User: The target is an HMA domain-containing protein from Rubrobacteraceae, possibly just one domain of it.

Target sequence: MPDVTFLVSDFAGAEESEKLERALTRLEFVDLVNVDAEKGLIAVSYEGGEAELGRIESAIEEAGHTAEPSPGADPDVG

Starting minibinder: ETAKISFLGDSTMRVVLRRGGKVRRYTFPASALDDEDGVASILAEIRAAAYDDDDDDDDEIARLFERMIRKARRFNARFKAELARRAQ

Computed backbone of the complex, before any changes:
Amino acid sequence: MPDVTFLVSDFAGAEESEKLERALTRLEFVDLVNVDAEKGLIAVSYEGGEAELGRIESAIEEAGHTAEPSPGADPDVG
Amino acid sequence: ETAKISFLGDSTMRVVLRRGGKVRRYTFPASALDDEDGVASILAEIRAAAYDDDDDDDDEIARLFERMIRKARRFNARFKAELARRAQ
């Protein structure tokens, strides 16, 4: 069950955070999301592989942010 | 039916439950996951919503929510550890 973390700079505020949170939770394979605008970090727990990760990245970019996976995006919990 | 859990940082936890074409949303303090009384309250409220929909004290539904809450606690703990690493 993969987790991924994204670094996102220049979060615009709470409204952008909630919009992004909704966009990510609308993806059927996404189970858990944390959007922390103050710290510029997004964490997503999802079911699937690289195709699903690509959909997550696209959703972040469609919300107006650049998605850069964190170096700490390792497989964990299994 | 599906259950998703999301966080807005360390302040807010939101639960979205989709069941029978209905969508219900609940908001809890993220700190509710820090002790067992808070976890029990979240599970009781979610079970109450499920019960209202189908009038069934289904063990499978309870186990699904319990699993999701445990995953959310681990997920949030890993997220906090990542934040602490970045602060260094």

How does this design sit on the target?

Model: All structures and binding effects here are computed predictions, not measurements. The binder's first strand pairs with a target strand, I5, F7 and G9 making backbone hydrogen bonds along target D31 to V35. On one side, binder K4, S6, L8 and R14 face a target helix bearing E18, E21 and T25. On the other, the binder's third helix covers the target's sheet, with F75 over target L32 to N34 and A43 to S45, and F79 beside it. This design is the first reference, and any candidate that beats the reference replaces it.

User: Do L8N, K71N and R74L weaken or strengthen binding?

Model: Neither; predicted binding is steady, so the reference stays. L8 rests on target S17, E18 and E21, and K71 on target M1, whereas both asparagines only graze the target. Position 74 has no lasting contact either way. The lost packing seems to matter little.

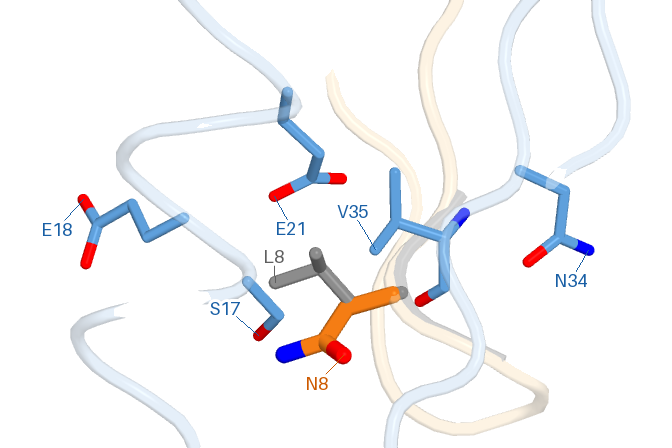
L8N near target S17, E18 and E21, with the old side chain gray, the new one orange and target residues blue. In every panel, a dashed line is a polar contact in that particular model; the text goes by what most predictions agree on, which may be fewer bonds.

User: Tighter or looser after K4Y, K71R and F79W?

Model: Neither, really, in the model, and none is kept. Y4 still touches target T25 but lacks the lysine's hydrogen bonds to the target backbone. R71 adds a salt bridge to target D31, and W79 covers the same patch as F79. Gains and losses may cancel.

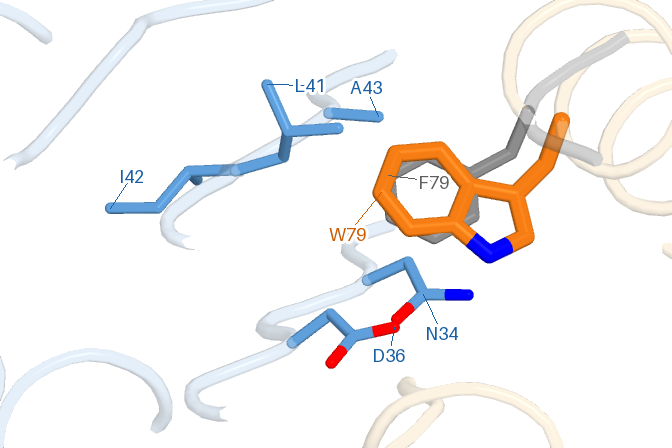
F79W beside target N34, D36, L41 and A43.

User: Does the candidate with K71M, F79M and E82M represent an improvement?

Model: No; predicted binding is neither better nor worse, so it is set aside. M71 adds packing on target L32, M79 keeps its neighbors except target D36, and M82 trades a hydrogen bond to target S70 for contact with target T5. Position 79 appears to accept different large hydrophobic residues.

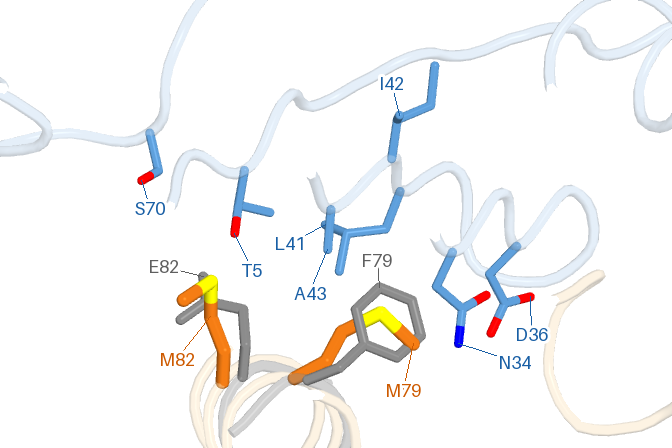
F79M and E82M among target T5, N34, L41, A43 and S70.

User: Do L8R and S11T make this a better binder?

Model: No, it is predicted to be no different, and the reference stands. R8 replaces some of the leucine's packing with salt bridges to target E18 and E21, while position 11 stays out of contact. The charges match, but exposed salt bridges often gain little because water competes for them.

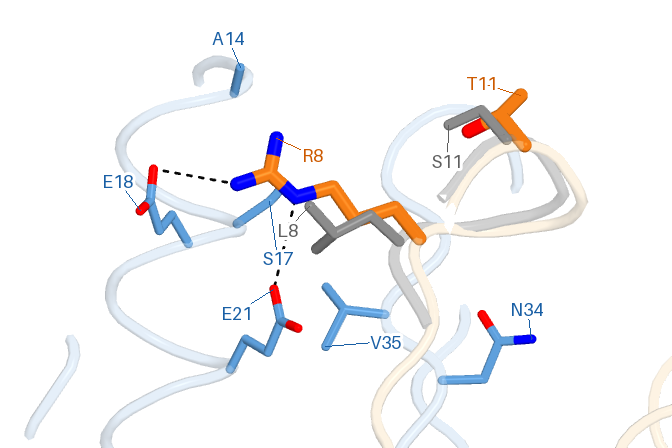
L8R and S11T, with target S17, E18 and E21.

User: Do G9D and F75L weaken or strengthen binding?

Model: They weaken it in the prediction and are dropped. D9, in a loop, loses glycine's hydrogen bond to target N34 and gains one to the backbone of target A37, but brings negative charge close to target D36. L75 retains only target L32 and S45 from the ring's broad footprint. Either repulsion or lost coverage could be responsible.

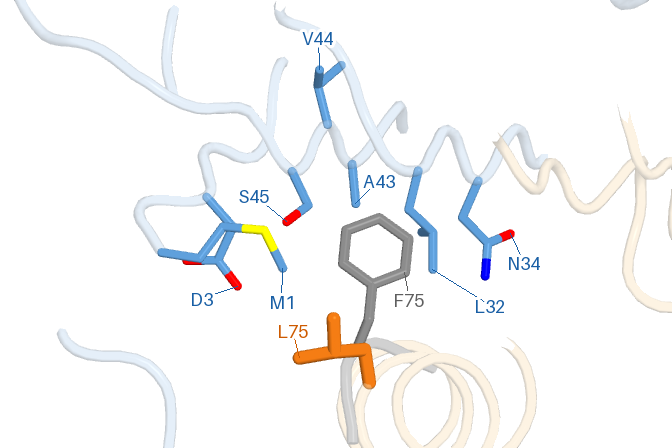
F75L over target L32, N34, A43 and S45.

User: Tighter or looser after S6A and K71R?

Model: Tighter, the model says, and this becomes the reference. A6 gives up serine's hydrogen bond to target E21 but still packs against it. R71 keeps target M1 and adds a salt bridge to target D31. Nearby, binder R25 pairs with target E21, perhaps replacing the lost bond. K71R brought no net gain in other company, so neither substitution earns sole credit.

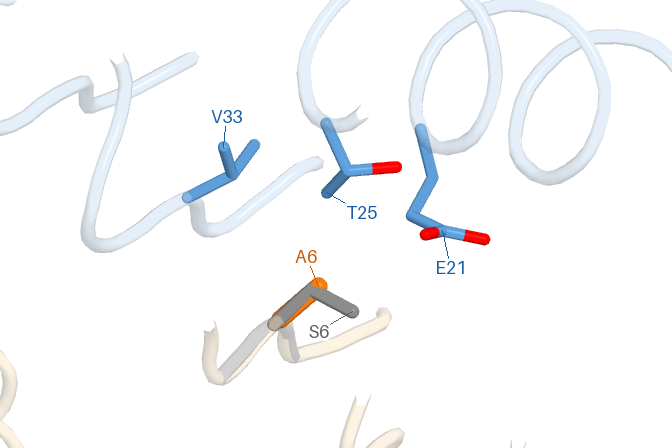
S6A beside target E21, T25 and V33.

User: Is the variant with I5F, A6D and E82R an improvement?

Model: No, it is a large predicted regression and is discarded. No reliable bound structure emerges, so only the old contacts offer clues. I5 belongs to the paired strand, where a ring may not fit, and D6 would put an acid against target E21. R82 replaces a hydrogen bond partner of target T5.

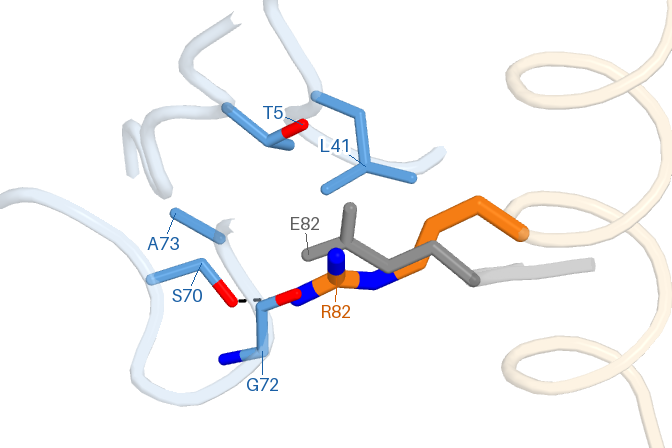
E82R with target T5, L41 and S70.

User: Do E1Q, L8R and V16I make it a better binder?

Model: Yes, they are predicted to, giving a new reference. R8 bridges target E18 and E21, while binder R25 lets go of target E21. I16, on the second strand, packs on target T25 as valine did, and Q1 makes no steady contact. Since L8R earlier gave no net gain, the benefit may depend on its companions or the changed background.

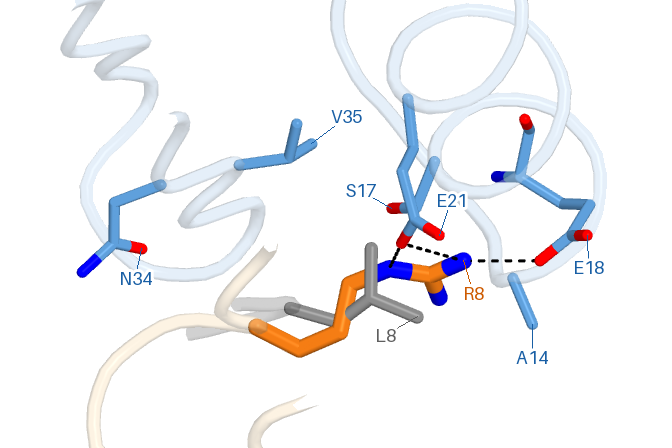
L8R facing target S17, E18 and E21.

User: Do F7T and R71A weaken or strengthen binding?

Model: They weaken predicted binding sharply, so the reference holds. T7 preserves the backbone bonds to target V33 and V35 and still touches target N34, but binder G9 loses its bond to that asparagine. A71 is too short to bridge to target D31. As N71 was tolerated earlier, I suspect the missing ring at 7, though nothing isolates it.

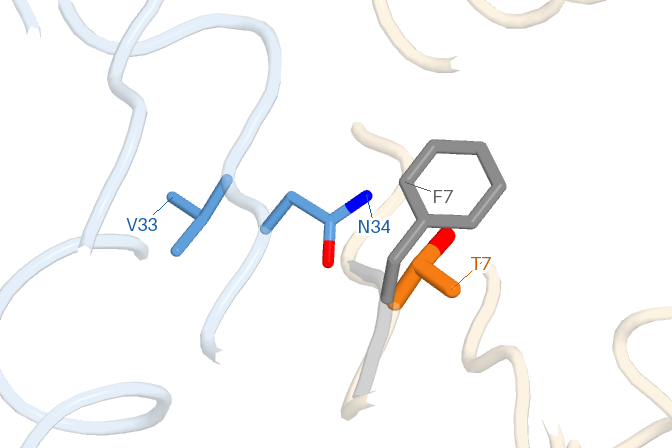
F7T beside target V33 and N34.

User: Tighter or looser after F75W and E82R?

Model: Neither, really; computed binding is level, and they are not adopted. W75 covers everything F75 does and adds a hydrogen bond to target D3. R82 loses the bond to target S70 and only brushes the surface. A larger aromatic seems to fit at 75, and E82R looks an unlikely cause of the earlier collapse.

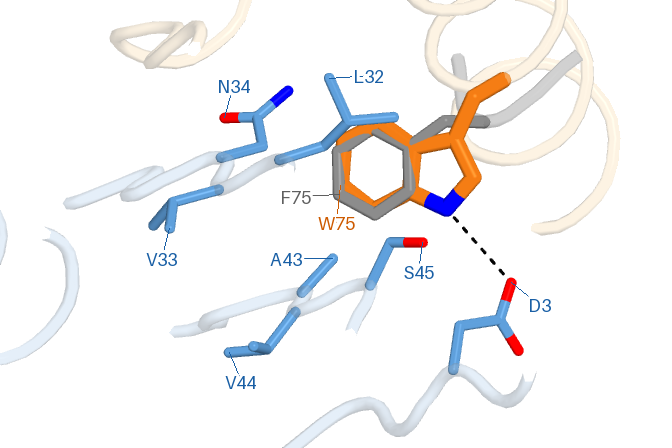
F75W over target D3, L32, N34, A43 and S45.

User: Does the R71F and F75S candidate represent an improvement?

Model: No, a large regression is predicted, and it is dropped. F71 packs on target M1, L32 and S45 but cannot form the salt bridge to target D31. S75 merely skims target L32, uncovering the hydrophobic patch. A ring at 71 apparently cannot replace the one at 75.

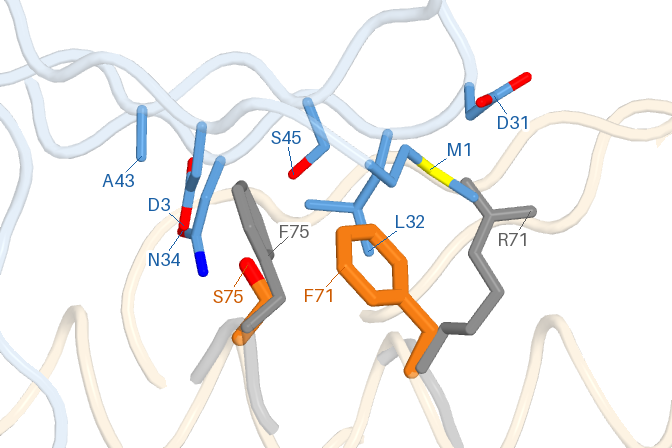
F75S and R71F near target M1, D31, L32, A43 and S45.

User: Do F7L, R14F and R86E make a better binder?

Model: No, a worse one by prediction, so the reference remains. L7 keeps the strand pairing. F14 touches target E21 but forfeits the salt bridges to target E18 and E21, and E86 comes away from target L7 and L41. Lost charge pairing is a plausible cause, though all three may contribute.

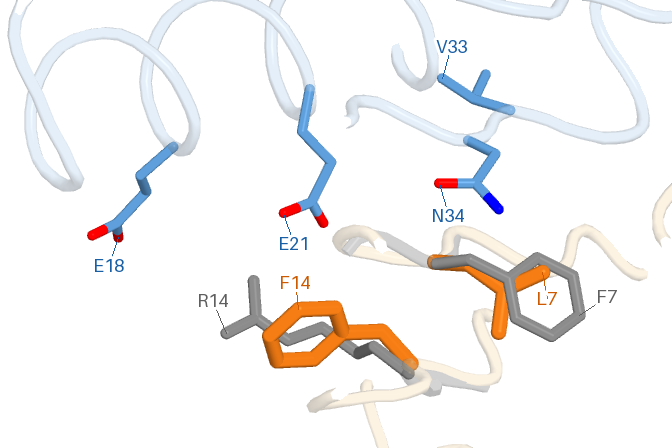
F7L and R14F with target E18, E21, V33 and N34.

User: Do I5K, F7M and F75E weaken or strengthen binding?

Model: They greatly weaken it in the model and are discarded. The binder shifts to a different pose, with positions 5 and 7 no longer paired to the target strand and E75 only grazing target L41. Charges at two hydrophobic positions probably disfavor the original arrangement.

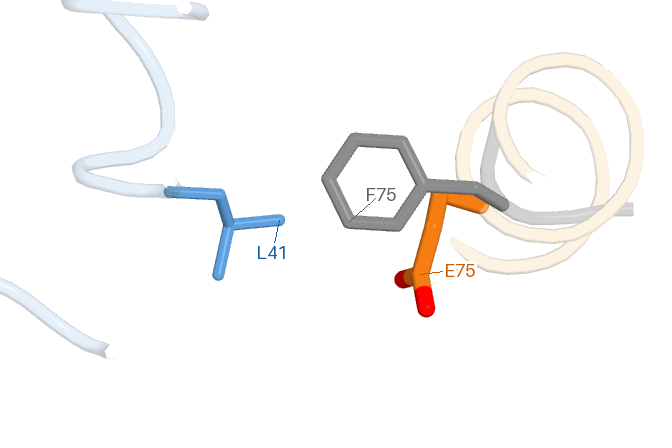
F75E near target L41, with the old binder laid onto the new pose.

User: Tighter or looser after R8S and R71Y?

Model: Looser, as predicted, and neither is kept. S8 cannot reach target E18 and E21, and Y71 keeps target M1 but loses the bridge to target D31. Removing both arginines plausibly costs attraction to this acidic target, although the starting design tolerated neutral residues at both positions.

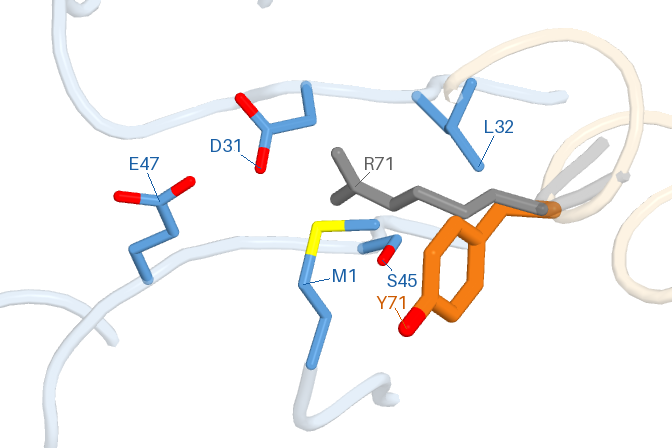
R71Y beside target M1, D31 and L32.

User: Is the D10L and N76M variant an improvement?

Model: Yes, a predicted improvement, and it becomes the reference. L10, in a loop, has no steady target contact, and M76 only brushes target N34, as the asparagine did. A few contacts elsewhere even disappear, so contacts don't explain the gain. Shedding a negative charge near an acidic target might help.

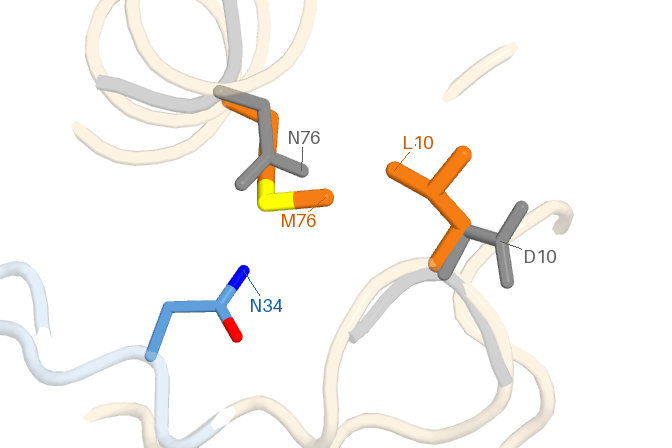
N76M and D10L, with target N34.

User: Do Y51R and I69L make it a better binder?

Model: No, it is expected to be no different, so nothing carries forward. These positions, in the second and third helices, have no lasting target contact before or after. Added positive charge here brings no evident benefit.

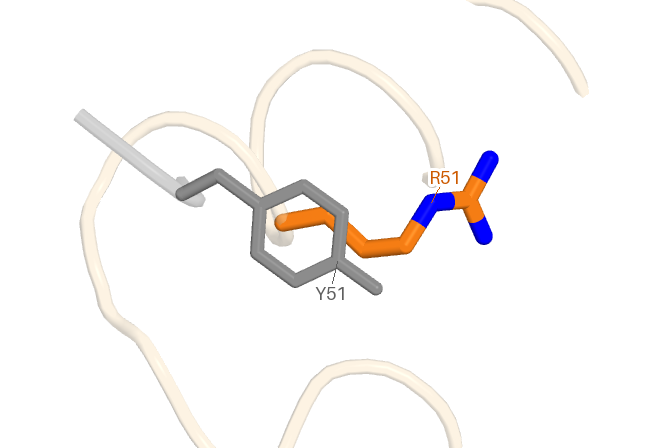
Y51R, with no target residue close enough to draw.

User: Do T2S and D35S weaken or strengthen binding?

Model: Neither; modelled binding holds steady, as does the reference. Position 2 begins the first strand and 35 lies in a loop, both out of contact throughout. Removing an acid seems not to help everywhere.

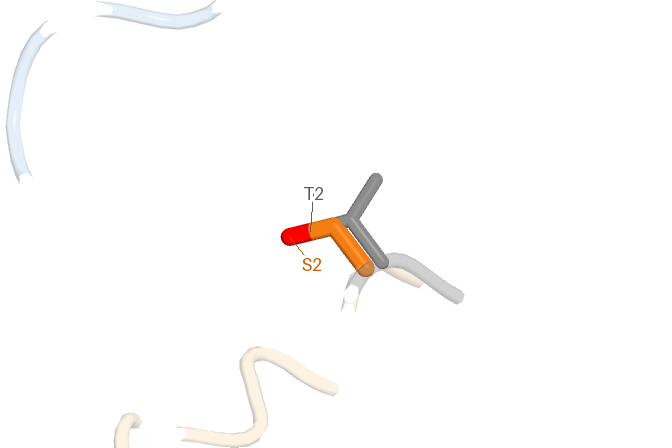
T2S, with no target residue within drawing range.

User: Tighter or looser after A50V and I69L?

Model: Neither, really, by prediction, and both are left out. They are modest hydrophobic swaps in the helices, and neither old nor new side chains engage the target.

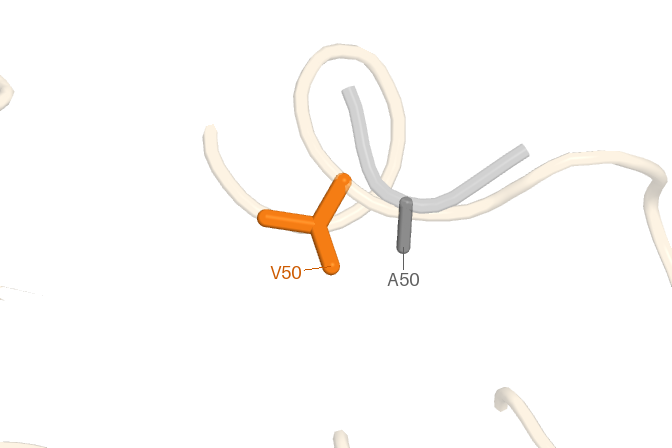
A50V, with no target residue near enough to show.

User: Does the candidate with R14Y and F75I represent an improvement?

Model: No, it is a large predicted regression, and the reference stays. Y14 loses the salt bridges to target E18 and E21, and binder R8 also releases target E18. I75, like leucine earlier, reaches only target L32 and S45. Both flanks of the paired strand lose contacts, which probably explains the size of the drop.

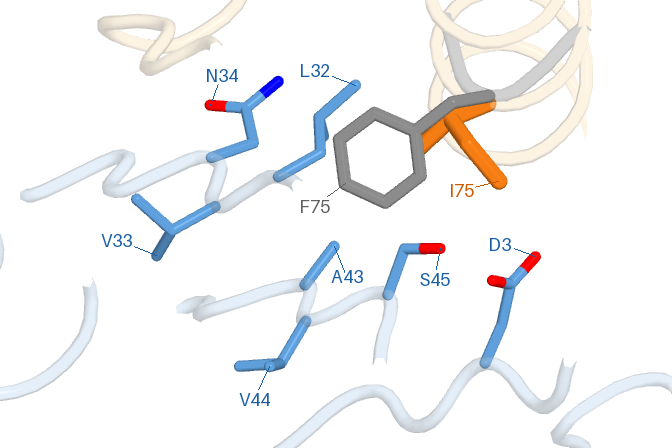
F75I over target L32, N34, A43 and S45.

User: Which design is best overall?

Model: The reference carrying E1Q, S6A, L8R, D10L, V16I, K71R and N76M. It is predicted to bind far better than the start, with a confidently modelled interface.

Final sequence: QTAKIAFRGLSTMRVILRRGGKVRRYTFPASALDDEDGVASILAEIRAAAYDDDDDDDDEIARLFERMIRRARRFMARFKAELARRAQ

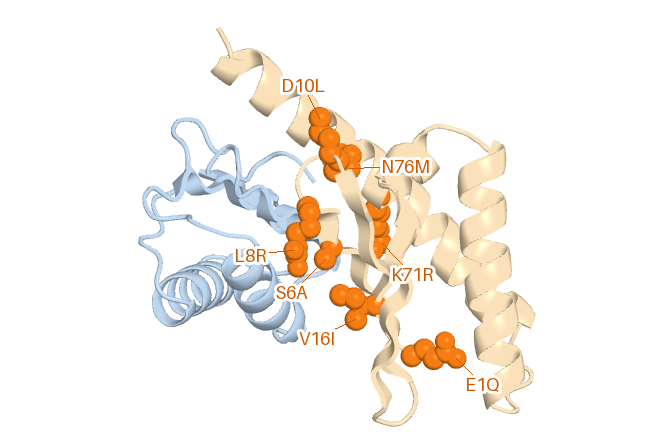
The final complex, with the target pale blue, the binder pale orange and side chains that differ from the start as orange spheres.

User: What does this target want from a binder?

Model: The predictions favor a strand paired along target D31 to V35, with binder I5, F7 and G9 intact, and a large aromatic, F or W, at 75 to cover the target's sheet. Position 79 accepts F, W or M. Arginines at binder 8 and 14 suit target E18 and E21, with a small alanine at 6 and isoleucine at 16 against target T25. R71 features in an improved candidate, but its bridge to target D31 is absent from the final model. L10 and M76 help as a pair, for unclear reasons.

The predictions argue against smaller or charged residues at 75, replacing F7 or R14, bulk or charge at 5, and acids at 6 or 9, near the target's own. Those substitutions all come in combinations, so their individual effects remain inferences.